Minibinder design against nicotinamidase

Target, nicotinamidase: MAKTAVILVDMLNDFVTGALTCERAVAIVPQLEKLVAEARKKDVTVIYSNDSHLKGIDRELELWGDHAIAGTPGAEVIPELTPQEGDFVIPKRRYSGFFQTDLQLLLDELGIERLVITGLHAHMCVRHTTADAYYWGYEIVVPKDATDSFTEEDYIYGINYLKDVYGAQITTVDEVVKTF

Starting binder: MKEVEKVLEPDDTPLEAVEKMEKWYKEKVKEASKRISEGGDEDLDDLRKYNMYIYYLKKAKKFLEENQ

Here is the predicted structure of the unmutated complex.
């Protein structure tokens, strides 16, 4: 059916266990382990969209403090979700995984039509990545148990915004893997 | 938490106990996910909690495997 890629946004040490950790980020890890395992089993493309900031240069660091600095452990994907052979890692320096990155070119060359967008945070990088996915015309699927925010309020806002503004299909990991 | 204890046996090793608990919570996550997908169930908070337990149980299991 629609050629699919799974995108994991910012499942990095600094967002899960490090400088910007929260319990909600930990709670999506087992679901993402399941998702990527099923994706790989069915030859569904797995893409990591990762903050990779330039220390002293990137403006986000003034808002959030130093985090996910390029070349440091904080910018590496957490061990539970380690990129495997055949996966793609696309660094980003702004919220959206598309903004001035190789992501759109990669998706176009692979013939991808449907994106399963996951990771952190539903109201921030996930939201902005989804906005660009909408602008490019991708079918958008968001498993609500594979993304979260720092607070319940931001999470609910984020999920509803993705659904209502970008037409994202809100589902669960267990349901989306059935469509691979 | 008390419900998961019902799968444990007095003579379980620590590793066996952790494995049984992990399996129980994984089944609960699967059940909750199905309910949510079928009608927009509000079990998401429970699903988050169970996944946090699974995450830490996996860490405990790894520790026990490496120290047996």
């Amino acid at each position: 059916m629609a050629k699919t890629a799974v995108i994991l946004v910012d499942m990095l040490n600094d967002f899960v266990t490090g400088a910007l950790t929260c319990e909600r980020a930990v709670a999506i890890v087992p679901q993402l382990e399941k998702l990527v395992a099923e994706a790989r089993k069915k030859d569904v493309t797995v893409i990591y969209s990762n903050d990779s900031h330039l220390k002293g240069i990137d403006r986000e660091l003034e808002l959030w403090g130093d985090h996910a600095i390029a070349g440091t452990p904080g910018a590496e994907v957490i061990p539970e979700l380690t990129p495997q052979e055949g996966d793609f890692v696309i660094p980003k320096r702004r919220y959206s995984g598309f903004f001035q990155t190789d992501l759109q070119l990669l998706l176009d060359e692979l013939g991808i039509e449907r994106l399963v967008i996951t990771g952190l945070h539903a109201h921030m990088c996930v939201r902005h990545t989804t906005a660009d996915a909408y602008y490019w015309g991708y079918e958008i699927v968001v498993p609500k148990d594979a993304t979260d925010s720092f607070t319940e309020e931001d999470y609910i806002y984020g999920i509803n915004y993705l659904k209502d503004v970008y037409g994202a299909q809100i589902t669960t990991v267990d349901e989306v893997v059935k469509t691979f | 938490m008390k419900e998961v204890e019902k799968v444990l046996e007095p003579d379980d090793t620590p590793l066996e106990a952790v494995e049984k608990m992990e399996k129980w919570y994984k089944e609960k996550v699967k059940e909750a996910s199905k309910r949510i997908s079928e009608g927009g169930d509000e079990d998401l908070d429970d699903l988050r909690k169970y996944n946090m337990y699974i995450y830490y149980l996996k860490k405990a299991k790894k520790f026990l495997e490496e120290n047996q």

All structures and outcomes described here were computed, and none was measured.

Mutant 1. Y55H replaced a tyrosine in the binder's third helix that lay against the target's V26, V29 and E80. With Y55H in place, the binder was predicted to underperform the incumbent, at this point the starting design. It could not be placed reliably on the target. The smaller, more polar histidine probably covered the valines less well.

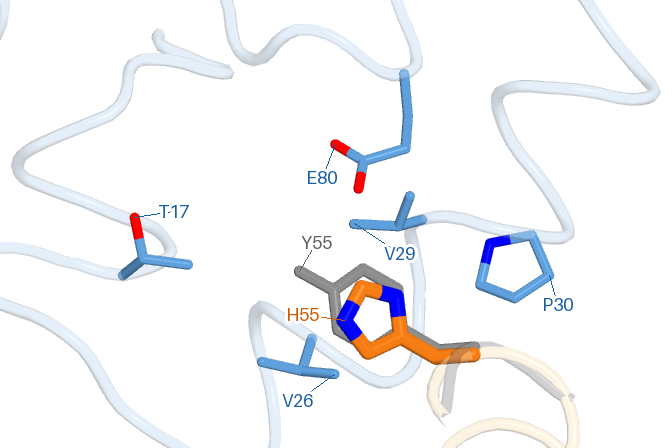
Y55H, overlaid on the earlier pose near target V26, V29 and E80, with the old side chain gray, the new one orange and target residues blue. Only one of the repeated predictions is pictured each time, with dashes for its possible hydrogen bonds; the text counts only contacts that most of the models share.

Mutant 2. S37E+Y55H+K58Y repeated the histidine and changed S37, which touched target E175 from the second helix, and K58, which formed a salt bridge with target E33. The combination was expected to weaken binding. No dependable pose emerged. Y55H had already lost alone, though a glutamate beside E175 and an uncharged partner for E33 may have added to the cost.

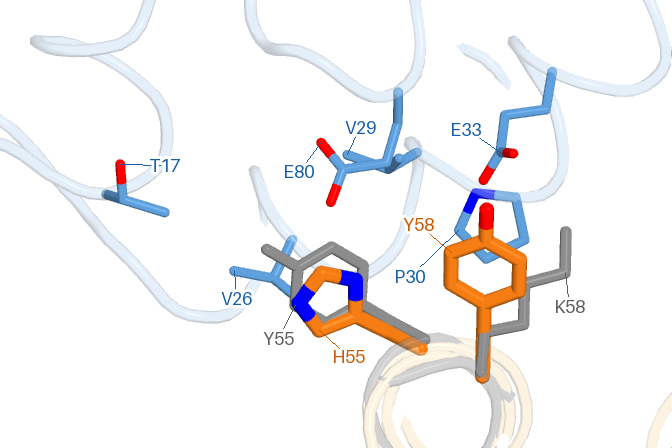
Y55H and K58Y, overlaid on the earlier pose near target V26, V29, E33 and E80.

Mutant 3. L44E+M52S+I54Q altered third-helix residues that met the target's D145 and Y155 (L44), E23 and A27 (M52), and P30 (I54). With these introduced, predicted affinity fell. The binder's position was uncertain. Trading so much nonpolar surface for polar groups, including an acid near D145, was the likely cause.

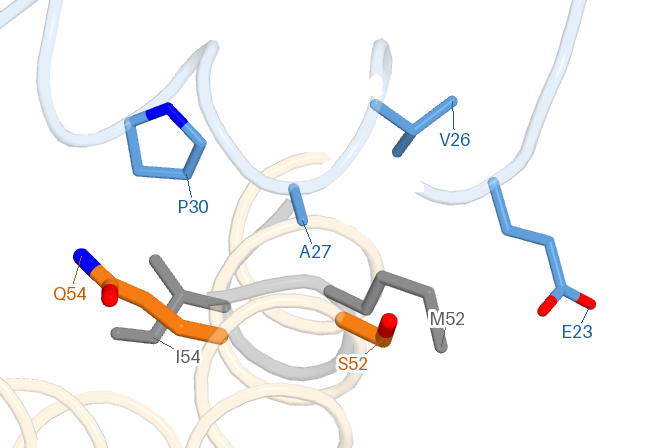
M52S and I54Q, overlaid on the earlier pose near target E23, A27 and P30.

Mutant 4. K30V+S37L+K59D changed K30, which grazed target D174, S37 beside target E175, and K59, which paired with target E80. Modelled binding, given these replacements, dropped. No pose could be trusted, but aspartate at 59 would be expected to turn the attraction to E80 into repulsion.

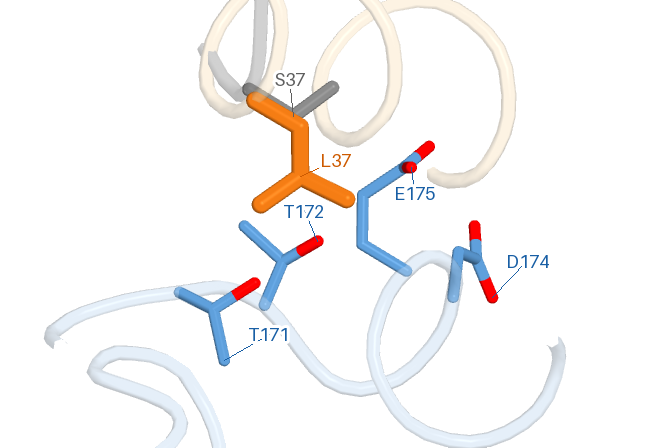
S37L, overlaid on the earlier pose near target T172, D174 and E175.

Mutant 5. M52Q+Y55R replaced the methionine against target E23 and A27 and the tyrosine against target V26, V29 and E80. In this mutant, predicted recognition of the target was poorer than in the incumbent. The placement was again unreliable. Arginine might have paired with E80, but both new side chains seemed ill suited to a patch of valine and alanine.

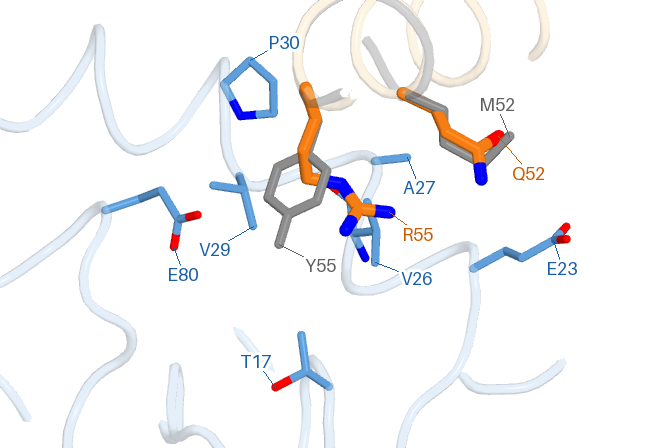
Y55R and M52Q, overlaid on the earlier pose near target E23, V26, A27, V29 and E80.

Mutant 6. K30Q+S33P+R48D changed K30 and S33, both next to target D174, and R48. That arginine lay against target A27 and formed salt bridges with D148 and E152, despite the like charge of nearby target R24. The binder appeared, in the prediction, to underperform the incumbent. It found no convincing pose. Aspartate at 48 would face acidic residues, and proline could have disrupted the second helix.

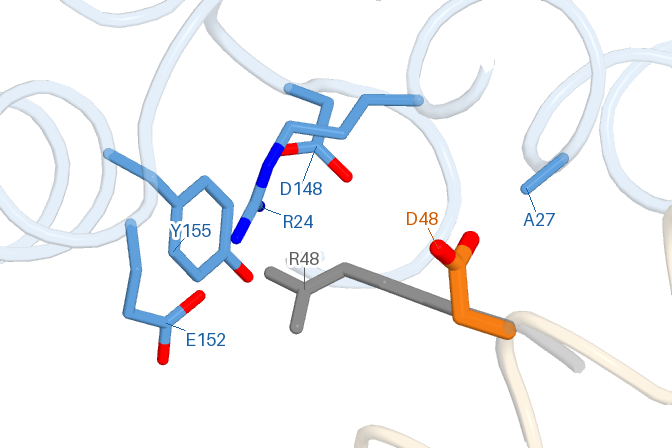
R48D, overlaid on the earlier pose near target R24, D148 and E152.

Mutant 7. S33N+D45N+R48L replaced S33 beside target D174, D45 near the like-charged target E152, and the arginine bridging target D148 and E152. The computed effect was weaker binding. The pose was unresolved. Any relief from neutralizing D45 was probably outweighed by losing the arginine's salt bridges.

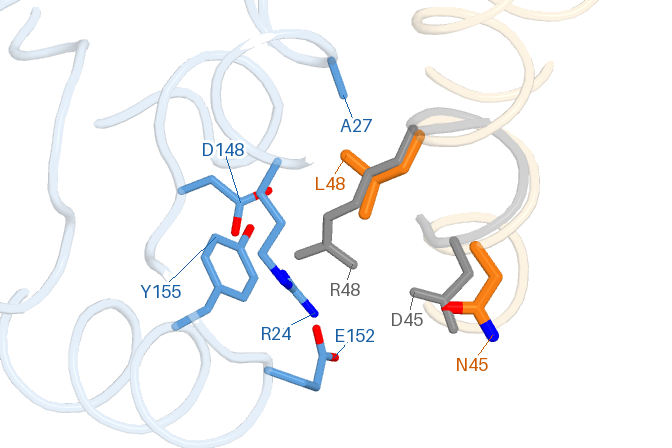
R48L and D45N, overlaid on the earlier pose near target R24, D148 and E152.

Mutant 8. I36L+N51W changed I36, which rested on target T172, and N51, which sat against target A27 and P30. With the pair introduced, predicted affinity fell. No reliable complex was obtained. Tryptophan may have been too bulky for a position so close to the target's helix.

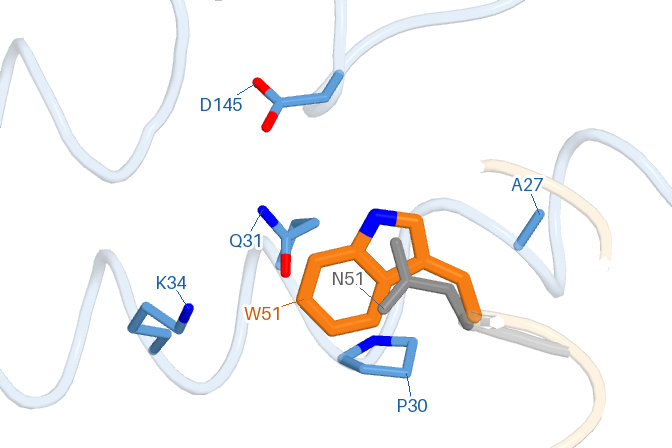
N51W, overlaid on the earlier pose near target A27, P30 and Q31.

Mutant 9. D11S+I36L+G40A combined the same change beside target T172 with replacements at two binder loop residues that had no stable contact with the target. Predicted binding rose, and this mutant became the incumbent. L36 kept T172 and also reached the target's K144 and D145, while S11 and A40 stayed out of contact. Leucine's shape may have fitted these loops better, although the gain could not be assigned to it alone. The result also pointed to N51W as the problem in mutant 8.

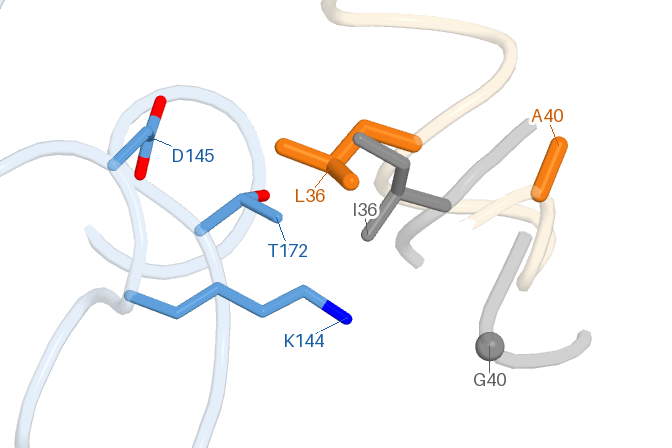
I36L and G40A, with target K144, D145 and T172.

Mutant 10. K30E+M52V changed K30, now without a lasting target contact, and M52, which in the incumbent touched target E23. Modelled recognition of the target improved, and both replacements were kept. V52 settled against target V26 and A27, whereas E30 made no contact. A compact nonpolar side chain plausibly suited this patch, consistent with the losses in mutants carrying serine or glutamine there.

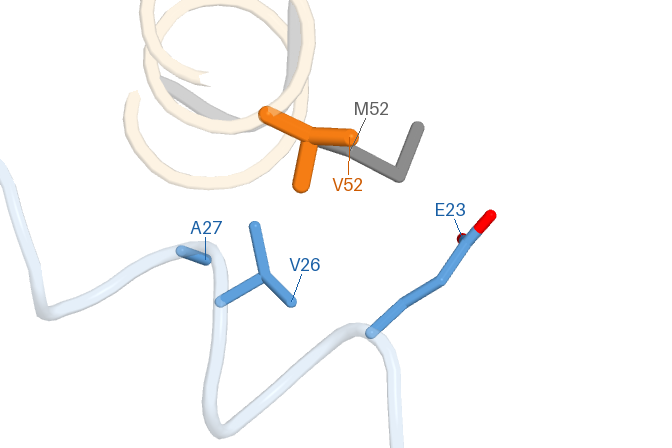
M52V, with target E23, V26 and A27.

Mutant 11. V29A shortened a valine in the binder's second helix that only brushed target Q31. With V29A in place, the binder was predicted to outbind the incumbent, and it took over. A29 had no stable target contact, so no new interaction explained the gain. Alanine's greater preference for helices may have helped.

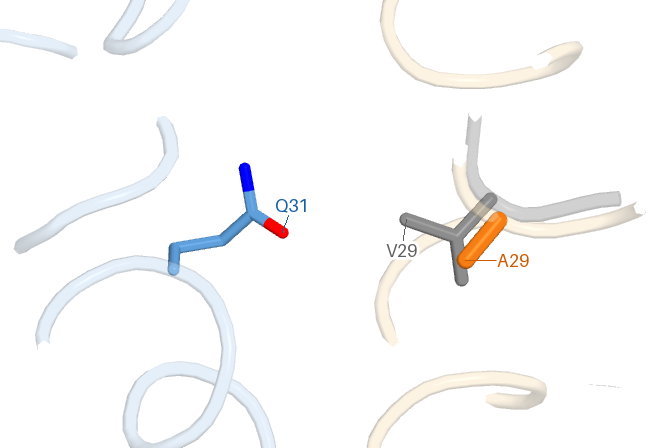
V29A, with target Q31.

Mutant 12. P10E+T13N replaced two binder loop residues, neither in regular contact with the target. The pair was expected to leave binding about unchanged, and the incumbent stayed. The new residues also made no contacts. Binder V52 lost touch with target V26, at no evident cost.

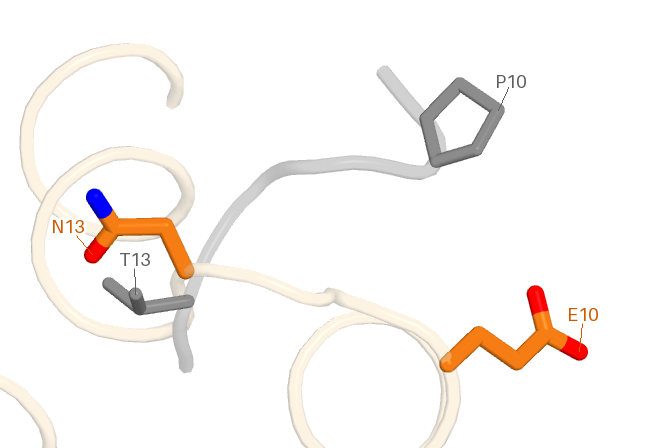
P10E and T13N, with the old binder overlaid on the new pose and no target residue close enough to draw.

Mutant 13. D41E+Y55W+K59H changed D41, salt-bridged to target K144, Y55 against target V26, V29 and E80, and K59, salt-bridged to E80. With these introduced, computed affinity fell, and the mutant was dropped. E41 kept its bridge. W55 touched target T17 and V26 and hydrogen-bonded to E80, but left V29. H59 only skimmed E80, and binder V52 lost V26. The missing salt bridge and the larger ring's different fit were both plausible causes.

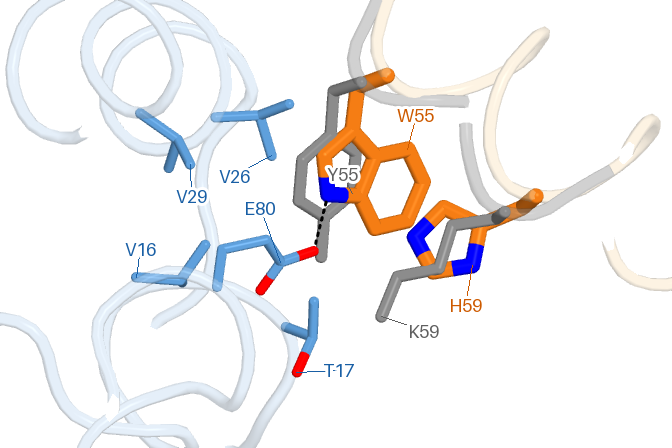
Y55W and K59H, with target T17, V26, V29 and E80.

Mutant 14. D43A+K49E+K58R replaced two third-helix residues without stable target contacts, along with the lysine paired with target E33. Modelled binding rose, and all three were carried forward. R58 retained the salt bridge, A43 and E49 made no contacts, and binder V52 slipped off target V26. The contacts did not account for the gain, though arginine may have held E33 better, or alanine may have steadied the helix.

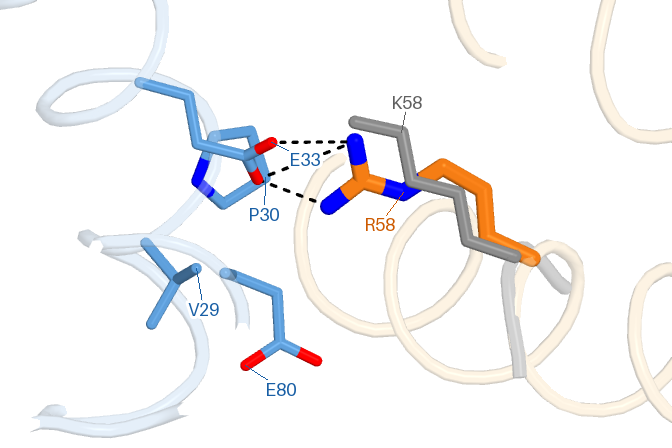
K58R, with target V29, P30, E33 and E80.

Mutant 15. P10E+E38N changed a loop proline and a second-helix glutamate, neither of which engaged the target. Predicted recognition was far poorer than in the incumbent. The new residues made no contacts either, yet binder Y55 and K59 both lost target E80. Because P10E had been tolerated in mutant 12, E38N was the likelier cause, perhaps by destabilizing its helix, but it was never tried alone.

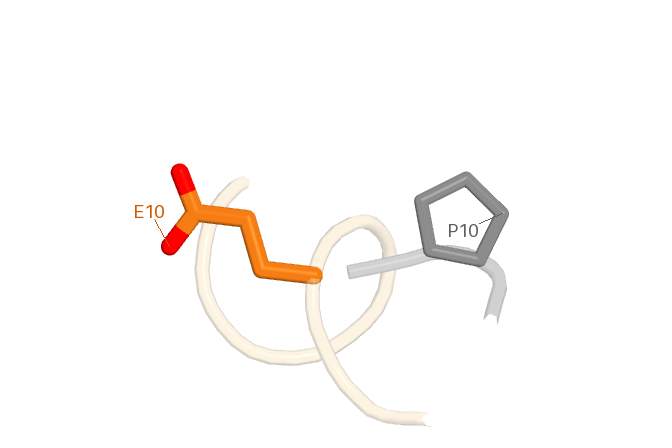
P10E, with the old binder overlaid on the new pose and no target residue close enough to draw.

Mutant 16. E5L+E19K replaced glutamates in the binder's first and second helices, both lacking stable target contacts. The binder was predicted to underperform the incumbent by a wide margin. Neither new residue engaged the target, but the pose shifted: binder L47 lost target D145, N51 its hydrogen bond to target Q31, and Y55 its contact with target V29. The effect seemed indirect, possibly arising from the binder's own fold or charge.

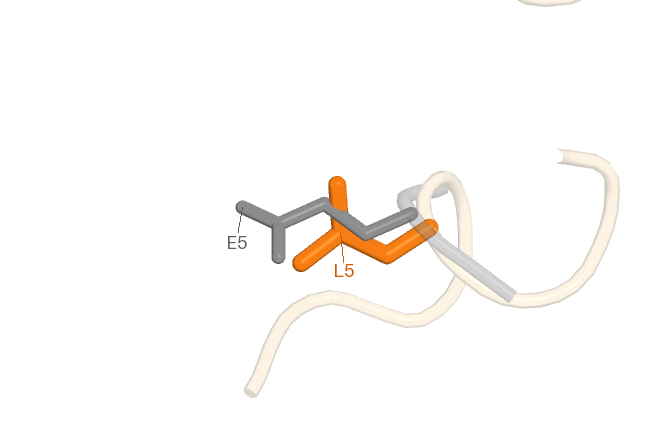
E5L, with the old binder overlaid on the new pose and no target residue close enough to draw.

Mutant 17. L36A+S37A+R48L changed L36, which lay against target K144, D145 and T172, S37, which hydrogen-bonded to T172 and touched E175, and R48, which bridged target D148 and E152. The set was expected to weaken binding greatly, and it was not kept. A36 hardly reached K144 and T172, and A37 kept E175 without the hydrogen bond. L48 touched target R24 and A27 but could form no salt bridges. Binder L44 gained target K144 and lost Y155. Removing packing and polar anchors together probably explained the size of the loss.

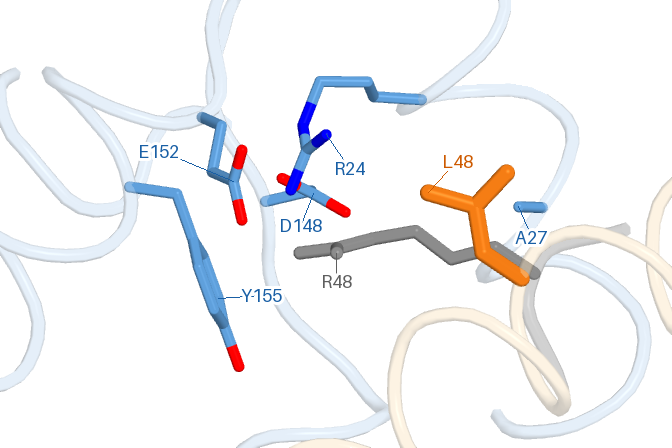
R48L, with target R24, A27, D148 and E152.

Mutant 18. T13N+K26E changed a loop threonine and a second-helix lysine, neither with a lasting target contact. With these introduced, predicted affinity rose, and the mutant became the incumbent. Both new residues stayed out of contact, while binder I54 picked up target P30. T13N had brought no gain in mutant 12, which hinted at K26E, but any mechanism was indirect.

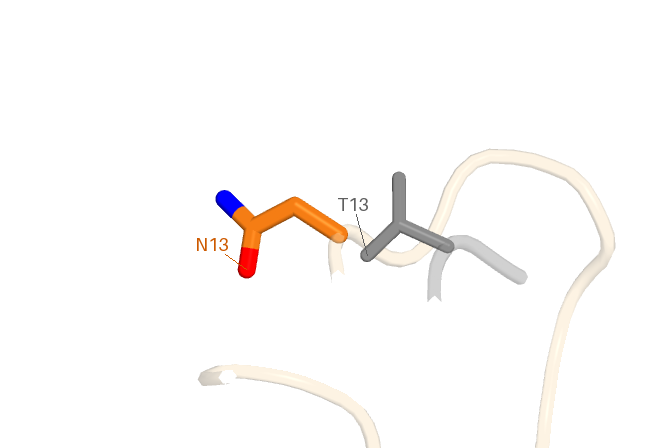
T13N, with no target residue close enough to draw.

Mutant 18 was the best design overall, predicted to bind far better than the start and with a confidently modelled interface. It carried D11S+T13N+K26E+V29A+K30E+I36L+G40A+D43A+K49E+M52V+K58R.

Final binder: MKEVEKVLEPSDNPLEAVEKMEKWYEEKAEEASKRLSEGADEALDDLREYNVYIYYLRKAKKFLEENQ

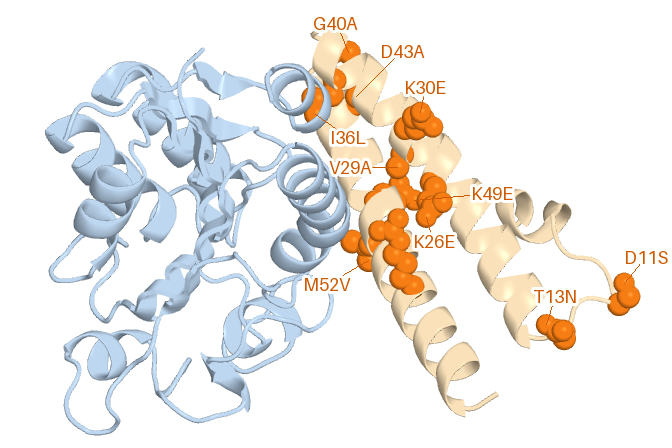
The final complex, with the target pale blue, the binder pale orange and side chains that differ from the start as orange spheres.

The predictions favored a binder whose third helix covered the target's helical surface from E23 to E33. This called for a compact nonpolar valine at binder position 52, isoleucine at 54 against target P30, and tyrosine at 55 over target V26, V29 and E80. Asparagine at 51 hydrogen-bonded to target Q31 and the backbone of A27. Leucines at 36, 44 and 47 gathered around target D145, and serines at 33 and 37 hydrogen-bonded to target D174 and T172.

Complementary charges completed the modelled interface: arginine at binder position 48 for target D148 and E152, arginine or lysine at 58 for E33, lysine at 59 for E80, and an acid at 41 for K144.

The predictions argued against removing those positive charges, putting polar residues at 52, adding bulk at 51, shrinking 36 or 37, or exchanging Y55 for histidine, arginine or tryptophan. Of these, only Y55H was tested alone. Positions outside the interface also needed care, since replacements there accompanied both predicted gains and some of the largest predicted losses.